The target is a DUF4429 domain-containing protein, possibly just one domain of it, and the binder is an antibody Fv.

Target sequence: MAEVIAAQGRNGHVSFDGKTVTITREGFAARISHGRGEKSIPLRQIAAVQMKPVSLMTTGFIQFTVPGEISSKTQKGGRGLDAAADENAVLFLKKQEPEFIALGAAIKSALAEL

Starting binder: VH: QVQLQESGAELVRPGASVKLSCKASGYTITDAYMNWVKQRPGQGLEWIGNIILEEDSLNYNQKFKDKATLTVDKSSNTAYIQLSSPTSEDSAVYYCTRSYDLYFYWGQGTTLTVSA VL: DIQLTQSPALMSASPGEKVTMTCSASSSVSYMYWYQQKPRSSPKPWIYLDSNLTSGVPARFSGSGSGTSYSLTISSMEAEDAATYYCQQLSSSSSTFGGGTKLELK

Co-folded model of the target and the binder:
């Protein structure tokens, strides 16, 4: 049985069990709720994984591209990513980044084996 | 809606410490990066430092480490920059900026003039 | 620290001309930001993450590049585009700005 790898971010929790990426939106402080609980994305539906590192002035994020879903990049006017509002993206801070690097690597490796 | 309101223009004598303020609205100041940027005519833009309270972190550009002190007052939702021992080289426009994931929000800038 | 060199420092363009300015980094950066600044105004975020236009930026602007070489292009110069443009990089340890390109209406 493949072990689950997970990472806790600023506005969500991401886990990967080898087949499915699960994003959970339960605010630990209960002050911000995107709140429907969870979204599951089967690995084979992921067309791309984008990772932006934490910088001195910005959060990092991980974002999953799923063909057929509307994202901030595909909205009319097409101007860019609003990662805080993207249902397929999770923001992370510097202290959280190592877990997301490991998670992202595992997902990208699994995608390469399809 | 995120807004940053900076304090008014200041005229100070050399050596007289000065403290500039940046009041945030539309978000809680502890929930994002608060940066300060200096602009002199002909010198362009220089990042001074930031506070990222979420990570309990205070960062300075090495150039400004002995010049600037950055603080935040949570109760008034206000960020401050204090400049020690000002000289004419400190005469500039000082901007506060809020950054987080992708978008940067800028205050209107505060002009500091250090007299002879 | 990563140094950003903007070229040219000063340029002129007539209405309708294509304008291209560059921002070169001393080492590779992941993403570049661009600002427009007019006299007596704060810098305005213009382009983020290399190529994404900030809300309200006219579609004649574009950003491109990767690694150490980035550019801002105006497909057809308008009088209102006369301004100084700055690039900015972010790393885990620093944020630096280029020296600016002043674009004048010819």
């Amino acid at each position: 049985m493949a072990e689950v790898i997970a990472a806790q971010g600023r506005n969500g929790h991401v886990s990967f069990d080898g087949k499915t990426v699960t994003i959970t939106r339960e605010g630990f402080a209960a002050r911000i709720s995107h709140g429907r609980g969870e979204k599951s994305i089967p690995l084979r539906q992921i067309a791309a994984v984008q990772m932006k590192p934490v910088s001195l002035m910005t959060t990092g994020f991980i974002q999953f591209t799923v063909p057929g879903e509307i994202s901030s990049k595909t909205q009319k006017g097409g101007r860019g990513l609003d990662a805080a509002a993207d249902e397929n993206a999770v923001l992370f801070l510097k202290k959280q980044e190592p877990e997301f690097i490991a998670l992202g690597a595992a997902i990208k490796s699994a995608l390469a084996e399809l | 809606q995120v807004q940053l309101q900076e304090s008014g223009a200041e005229l100070v004598r050399p050596g007289a410490s000065v403290k500039l303020s940046c009041k945030a609205s539309g978000y809680t100041i502890t929930d994002a990066y608060m940066n300060w940027v200096k602009q002199r005519p002909g010198q362009g833009l220089e990042w001074i430092g930031n506070i990222i309270l979420e990570e309990d972190s205070l960062n300075y550009n090495q150039k400004f480490k002995d010049k600037a002190t950055l603080t935040v007052d949570k109760s008034s939702n206000t960020a401050y920059i204090q400049l020690s021992s000002p000289t004419s080289e400190d005469s500039a426009v000082y901007y506060c900026t809020r950054s987080y994931d992708l978008y940067f929000y800028w205050g209107q800038g505060t002009t500091l003039t250090v007299s002879a | 620290d990563i140094q950003l060199t903007q070229s040219p420092a000063l340029m002129s363009a007539s209405p309708g001309e294509k304008v291209t300015m560059t921002c070169s980094a001393s080492s590779s950066v992941s993403y570049m930001y661009w600002y427009q600044q007019k006299p007596r105004s704060s810098p305005k975020p213009w382009i983020y993450l290399d190529s994404n236009l900030t809300s309200g930026v006219p579609a004649r602007f574009s950003g491109s590049g990767s690694g150490t070489s980035y550019s801002l292009t105006i497909s057809s110069m308008e009088a209102e585009d006369a301004a100084t443009y700055y690039c900015q990089q972010l790393s885990s340890s620093s944020s630096t700005f280029g020296g600016g390109t002043k674009l004048e209406l010819k």

The site centres on the target's V54–T59 stretch, with R10, K52 and the R79–A84 loop nearby. HC and LC mark the binder's heavy and light chains, each numbered sequentially; residues without a prefix are the target's. Nothing here is measured: every structure and outcome is a prediction. Each candidate is compared with the parent, the best design so far.

## Candidate 1

Problem: HC N35 rests on M57, HC L102 lies against F61 and L81, and LC S92 grazes V54–L56 and K94. What does HC N35R + HC L102F + LC S92L do to binding?

Solution: It greatly weakens predicted binding, and no reliable complex emerges. All three side chains grow, so crowding is plausible.

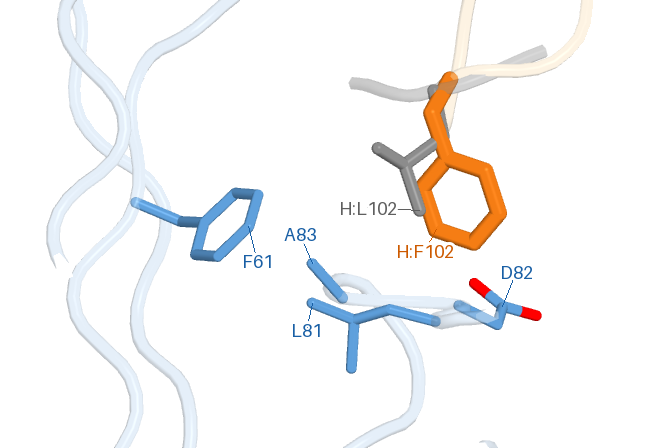
HC L102F, overlaid on the parent's pose near F61 and L81, with the old side chain gray, the new one orange and target residues blue. The close-ups each come from a single predicted structure, whose polar contacts are dashed; the description keeps to bonds found in a majority of the models.

## Candidate 2

Problem: LC N52 touches G80, and LC L90 touches M57. Before ordering LC N52D + LC L90S, should we worry that it hurts binding?

Solution: No, it is predicted to help, and this becomes the parent. LC D52 forms a salt bridge with K73, while LC S90 hydrogen-bonds to S55 and the M57 backbone. Either polar gain could be responsible.

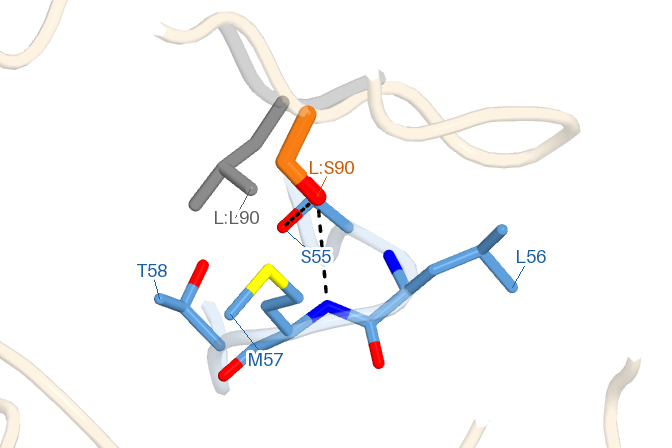
LC L90S beside S55, L56 and M57.

## Candidate 3

Problem: HC Y33 covers L56–T59, HC Y100 hydrogen-bonds to R10 and the T59 backbone, and LC S90 bonds to S55 and M57. If we introduce HC Y33I + HC Y100V + LC S90L, should the binder improve?

Solution: No, expect a steep decline, with no trustworthy pose. Losing the broad HC Y33 ring may matter, but the mutations cannot be separated.

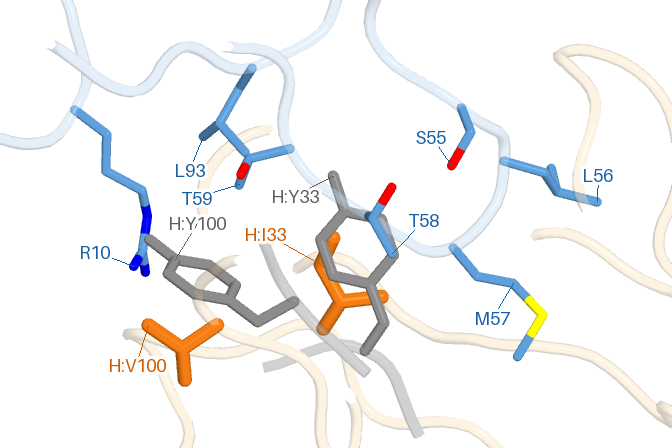
HC Y33I + HC Y100V near R10 and L56–T59.

## Candidate 4

Problem: HC Y100 bonds to R10 and T59, HC F104 touches T58, and LC S91 shares a backbone hydrogen bond with L56. With HC Y100T + HC F104I + LC S91Y, does the binder become less sticky?

Solution: No, it is modelled as stickier and replaces the parent. HC T100 holds R10 through its backbone, and HC I104 meets M57 and T58. LC Y91 bonds to K52 and covers P53 and S55, plausibly adding surface beyond a serine's reach.

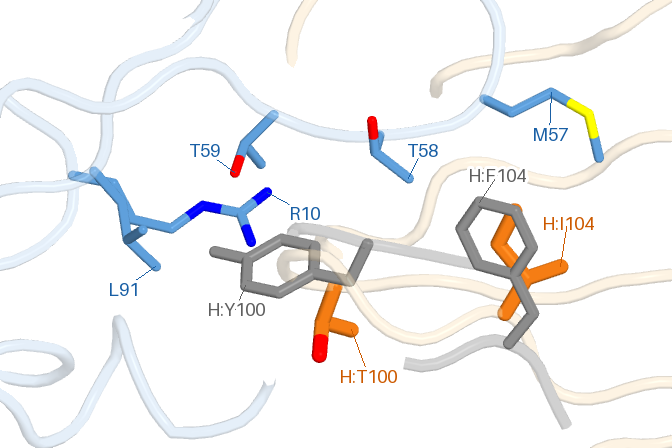
HC Y100T + HC F104I near R10, M57 and T58.

## Candidate 5

Problem: LC Y31 hydrogen-bonds to Q50 and the M51 backbone while lying over K52 and P53. LC Y48 and LC L53 only brush R79 and K76, respectively. What does LC Y31I + LC Y48L + LC L53I do to binding?

Solution: It weakens predicted binding, so the parent stays. LC I31 keeps only K52, and the other two make little or no contact. The lost tyrosine hydrogen bonds are a likely cost.

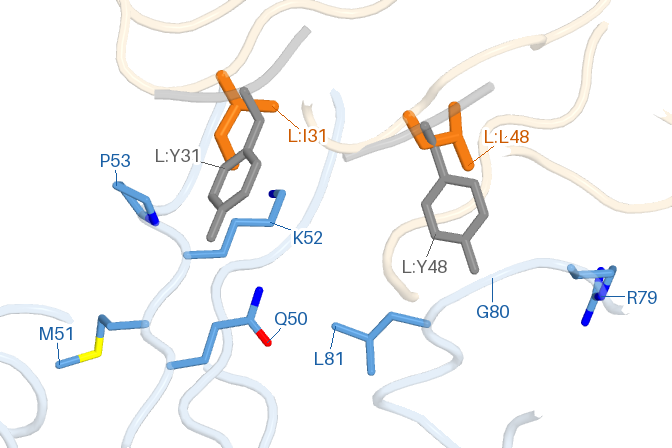
LC Y31I + LC Y48L near Q50–P53 and R79–L81.

## Candidate 6

Problem: HC D31 bonds to R10 through its backbone, HC L102 touches K52, F61 and A83, and LC S30 touches P53. Would ordering HC D31E + HC L102I + LC S30P be a setback for binding?

Solution: No, the prediction improves, and all three mutations carry forward. R10, K52, F61 and P53 remain partners, so contacts do not explain the gain. Proline might stiffen CDR-L1.

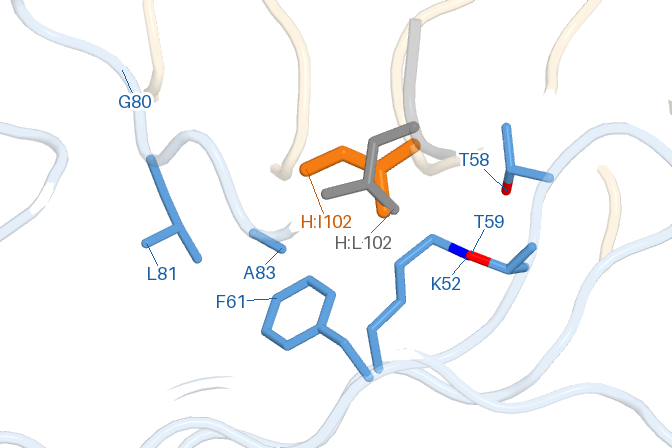
HC L102I near K52, F61 and A83.

## Candidate 7

Problem: HC E54 forms a salt bridge with R10, touches L93 and bonds to K95 through its backbone. HC I52 grazes L56, and HC N59 rests on it. Should we expect HC I52L + HC E54A + HC N59Q to improve the binder?

Solution: No, expect a large decline; the parent remains. HC L52 and HC A54 have no lasting contact, and HC Q59 just brushes L56. Losing the charge pair with R10 is a reasonable suspect.

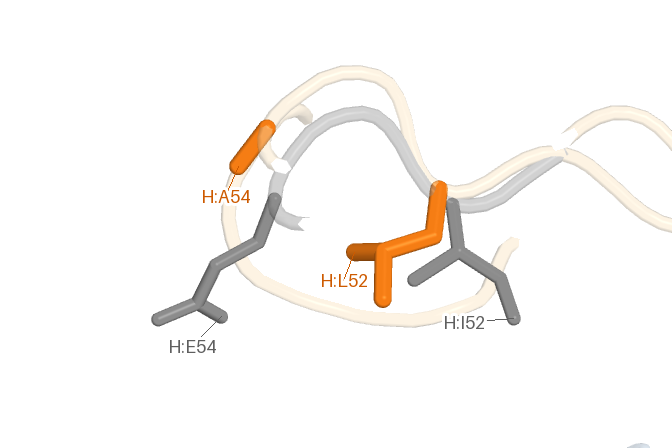
HC E54A + HC I52L, with the old binder overlaid on the new pose and no target residue close enough to draw.

## Candidate 8

Problem: HC E54 pairs with R10, while HC D101 uses its backbone to bond to T59 and also touches A84. Does HC E54Y + HC D101Q make the binder less sticky?

Solution: Yes, it is predicted to be far less sticky and is dropped. HC Y54 touches R10 and L93 but offers no negative charge, and HC Q101 trades T59 for K52 and L91. Both anchors may matter.

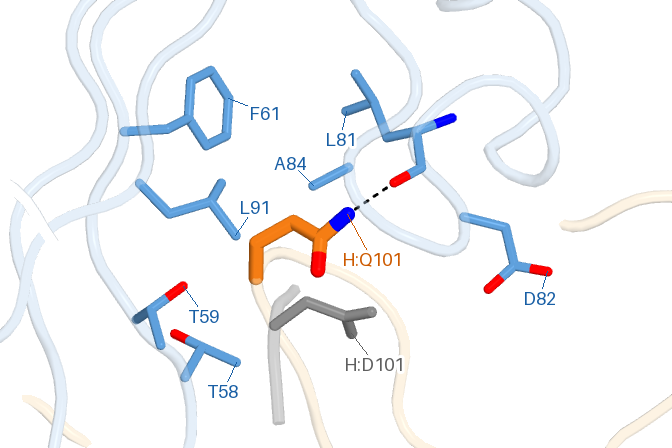
HC D101Q near T59, A84 and L91.

## Candidate 9

Problem: HC Y33 spans V54, M57–T59 and L93, and HC D101 holds T59. What does HC Y33H + HC D101T do to binding?

Solution: It sharply weakens modelled binding, leaving the parent in place. The smaller HC H33 misses V54 and L93, while HC T101 leaves T59 for D82 and L91. Reduced coverage or a shifted CDR-H3 could explain it.

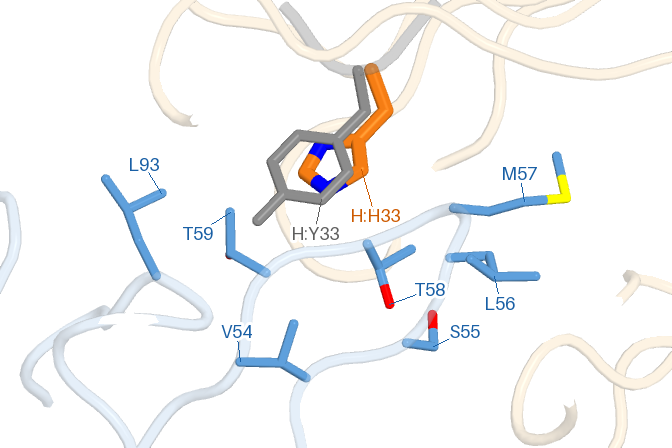
HC Y33H near V54, M57–T59 and L93.

## Candidate 10

Problem: LC Y31 bonds to Q50 and M51 and lies along M51–P53. Before LC Y31P goes on the order sheet, does it hurt binding?

Solution: Yes, predicted binding suffers, and it is discarded. Proline touches only K52, as isoleucine did. This lone mutation suggests that tyrosine's reach and hydrogen bonds count, though proline may also strain the loop.

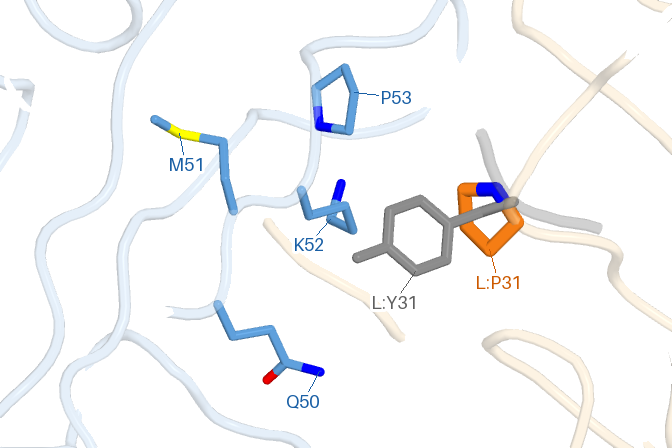
LC Y31P beside Q50–P53.

## Candidate 11

Problem: LC Y91 bonds to K52 and covers P53 and S55. If we revert it with LC Y91S, should the binder improve?

Solution: No, expect a decline, so the tyrosine stays. Serine regains its backbone bond with L56 but loses the ring's contacts. This supports a contribution from LC S91Y in candidate 4.

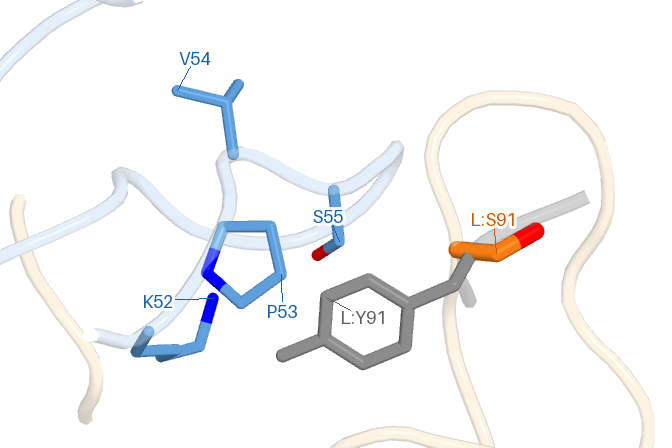
LC Y91S beside K52, P53 and S55.

## Candidate 12

Problem: HC S99 touches T58, HC I104 touches M57 and T58, and LC Y91 engages K52, P53 and S55. With HC S99Y + HC I104S + LC Y91W, is the binder less sticky?

Solution: Yes, much less in the prediction, and the parent stands. HC Y99 meets M57 and T58, but HC S104 loses contact and LC W91 keeps only S55. Added bulk apparently cannot replace the lost fit.

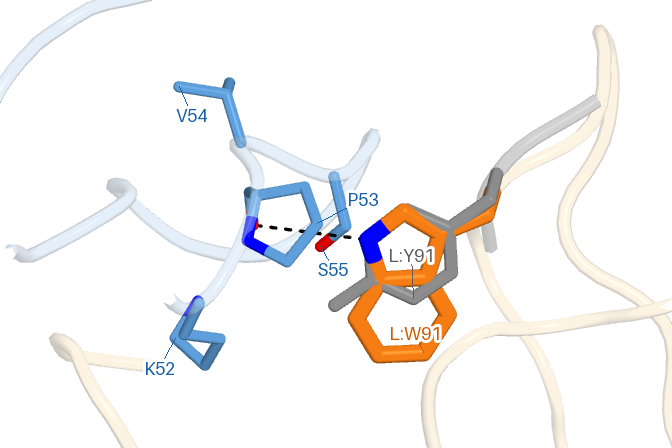
LC Y91W beside K52–S55.

## Candidate 13

Problem: HC N35 bonds to the L56 backbone and touches M57, while HC I102 and LC L49 both rest on K52 and F61. What does HC N35H + HC I102T + LC L49F do to binding?

Solution: It greatly weakens computed binding and is not kept. HC H35 loses the hydrogen bond, HC T102 moves to D82, and LC F49 meets K52 and L81. Both leave F61, which probably prefers snug nonpolar neighbours.

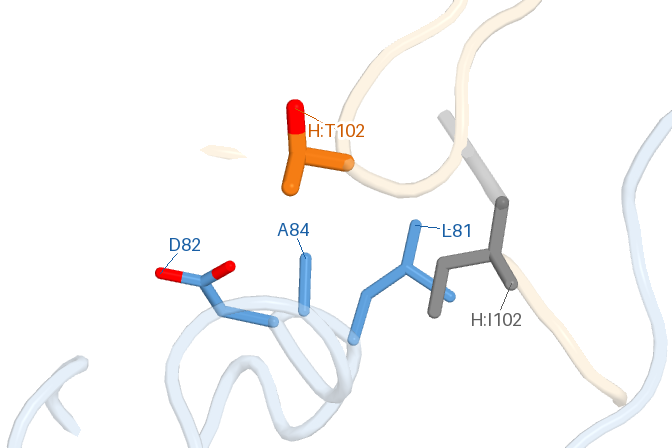
HC I102T near L81, D82 and A84, with the old binder overlaid on the new pose.

## Candidate 14

Problem: LC L53 leans on R79. Would ordering LC L53G cost us binding?

Solution: No, it is predicted to be essentially neutral, and the parent is retained. Glycine only skims R79 and G80, suggesting that this side chain contributes little.

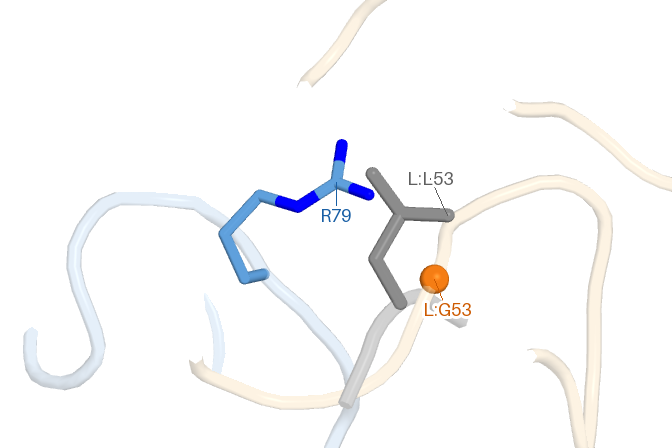
LC L53G beside R79.

## Candidate 15

Problem: LC Y33 grazes K52 and T58, while LC D52 pairs with K73 and touches G80. Should LC Y33F + LC D52G improve the binder?

Solution: No, expect a decline; the parent is unchanged. LC F33 still brushes T58, but LC G52 loses contact. The missing salt bridge is the likelier cause, though it is not tested alone.

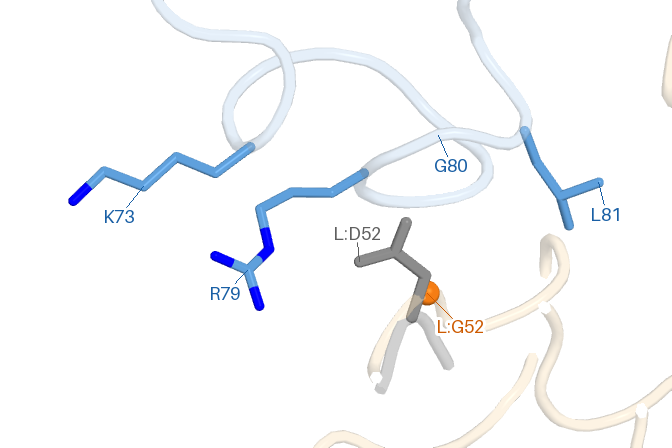
LC D52G near K73 and G80.

## Candidate 16

Problem: HC Y103, in CDR-H3, has no lasting contact with the target. Does HC Y103L make the binder less sticky?

Solution: No, it is predicted to be stickier and becomes the parent. Leucine makes no steady contact either, but HC D101 gains L91, HC I102 gains A83, and LC Y48 gains L81. The effect is probably indirect, through how the loop settles.

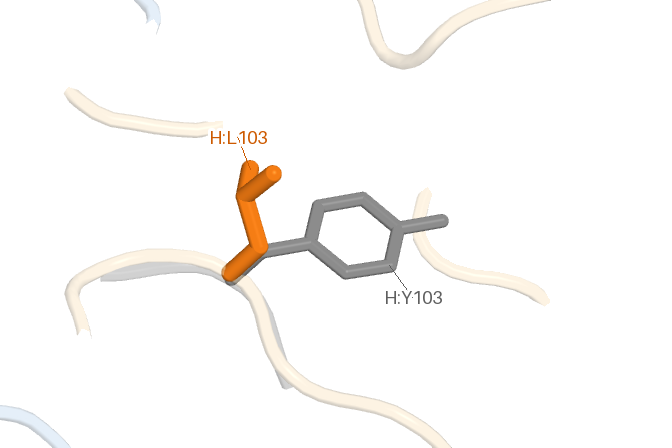
HC Y103L, with no target residue close enough to draw.

## Candidate 17

Problem: HC E31 bonds to R10 through its backbone, LC Y33 grazes K52 and T58, and LC Y48 touches G80 and L81, bonding to the latter's backbone. What does HC E31W + LC Y33N + LC Y48W do to binding?

Solution: It severely weakens predicted binding and is set aside. No dependable pose is found; the tryptophans may be too large, but no single cause is identifiable.

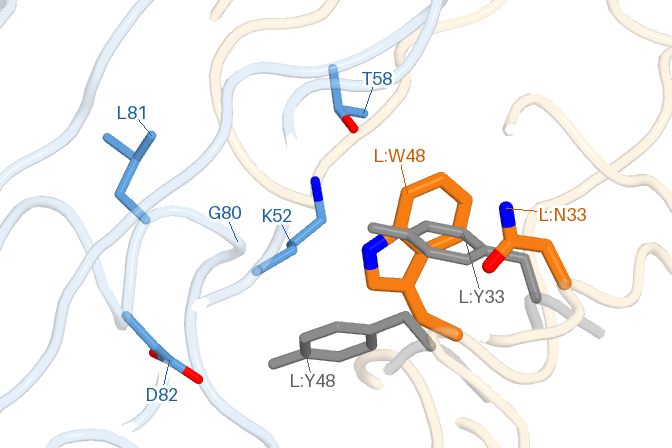
LC Y48W + LC Y33N near K52, T58, G80 and L81.

## What this target wants

Candidate 16 is the best overall, predicted to bind far better than the start, with a confidently modelled interface. It carries HC D31E + HC Y100T + HC L102I + HC Y103L + HC F104I and LC S30P + LC N52D + LC L90S + LC S91Y.

Final binder: VH: QVQLQESGAELVRPGASVKLSCKASGYTITEAYMNWVKQRPGQGLEWIGNIILEEDSLNYNQKFKDKATLTVDKSSNTAYIQLSSPTSEDSAVYYCTRSTDILIYWGQGTTLTVSA VL: DIQLTQSPALMSASPGEKVTMTCSASSSVPYMYWYQQKPRSSPKPWIYLDSDLTSGVPARFSGSGSGTSYSLTISSMEAEDAATYYCQQSYSSSSTFGGGTKLELK

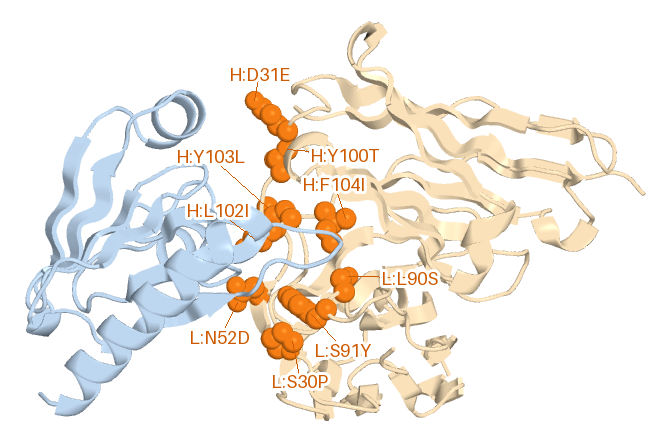
The final complex, with the target pale blue, the binder pale orange and the mutated side chains as orange spheres.

The predictions favor tyrosines at LC 31 and LC 91, covering Q50–S55, and leucine over tyrosine at HC 103, just off the interface. Single mutations support these choices.

Less certainly, since the evidence comes from combined mutations, they favor acids at HC 54 and LC 52 facing R10 and K73. Around V54–T59, they favor tyrosine at HC 33, isoleucine at HC 104, and small polar residues at HC 35 and LC 90, with aspartate at HC 101 holding T59 through its backbone. F61 appears to suit aliphatic side chains at HC 102 and LC 49, while LC 53 is forgiving.

The predictions argue against removing those acids, shrinking the contacting tyrosines, or adding bulk at HC 35 and HC 99.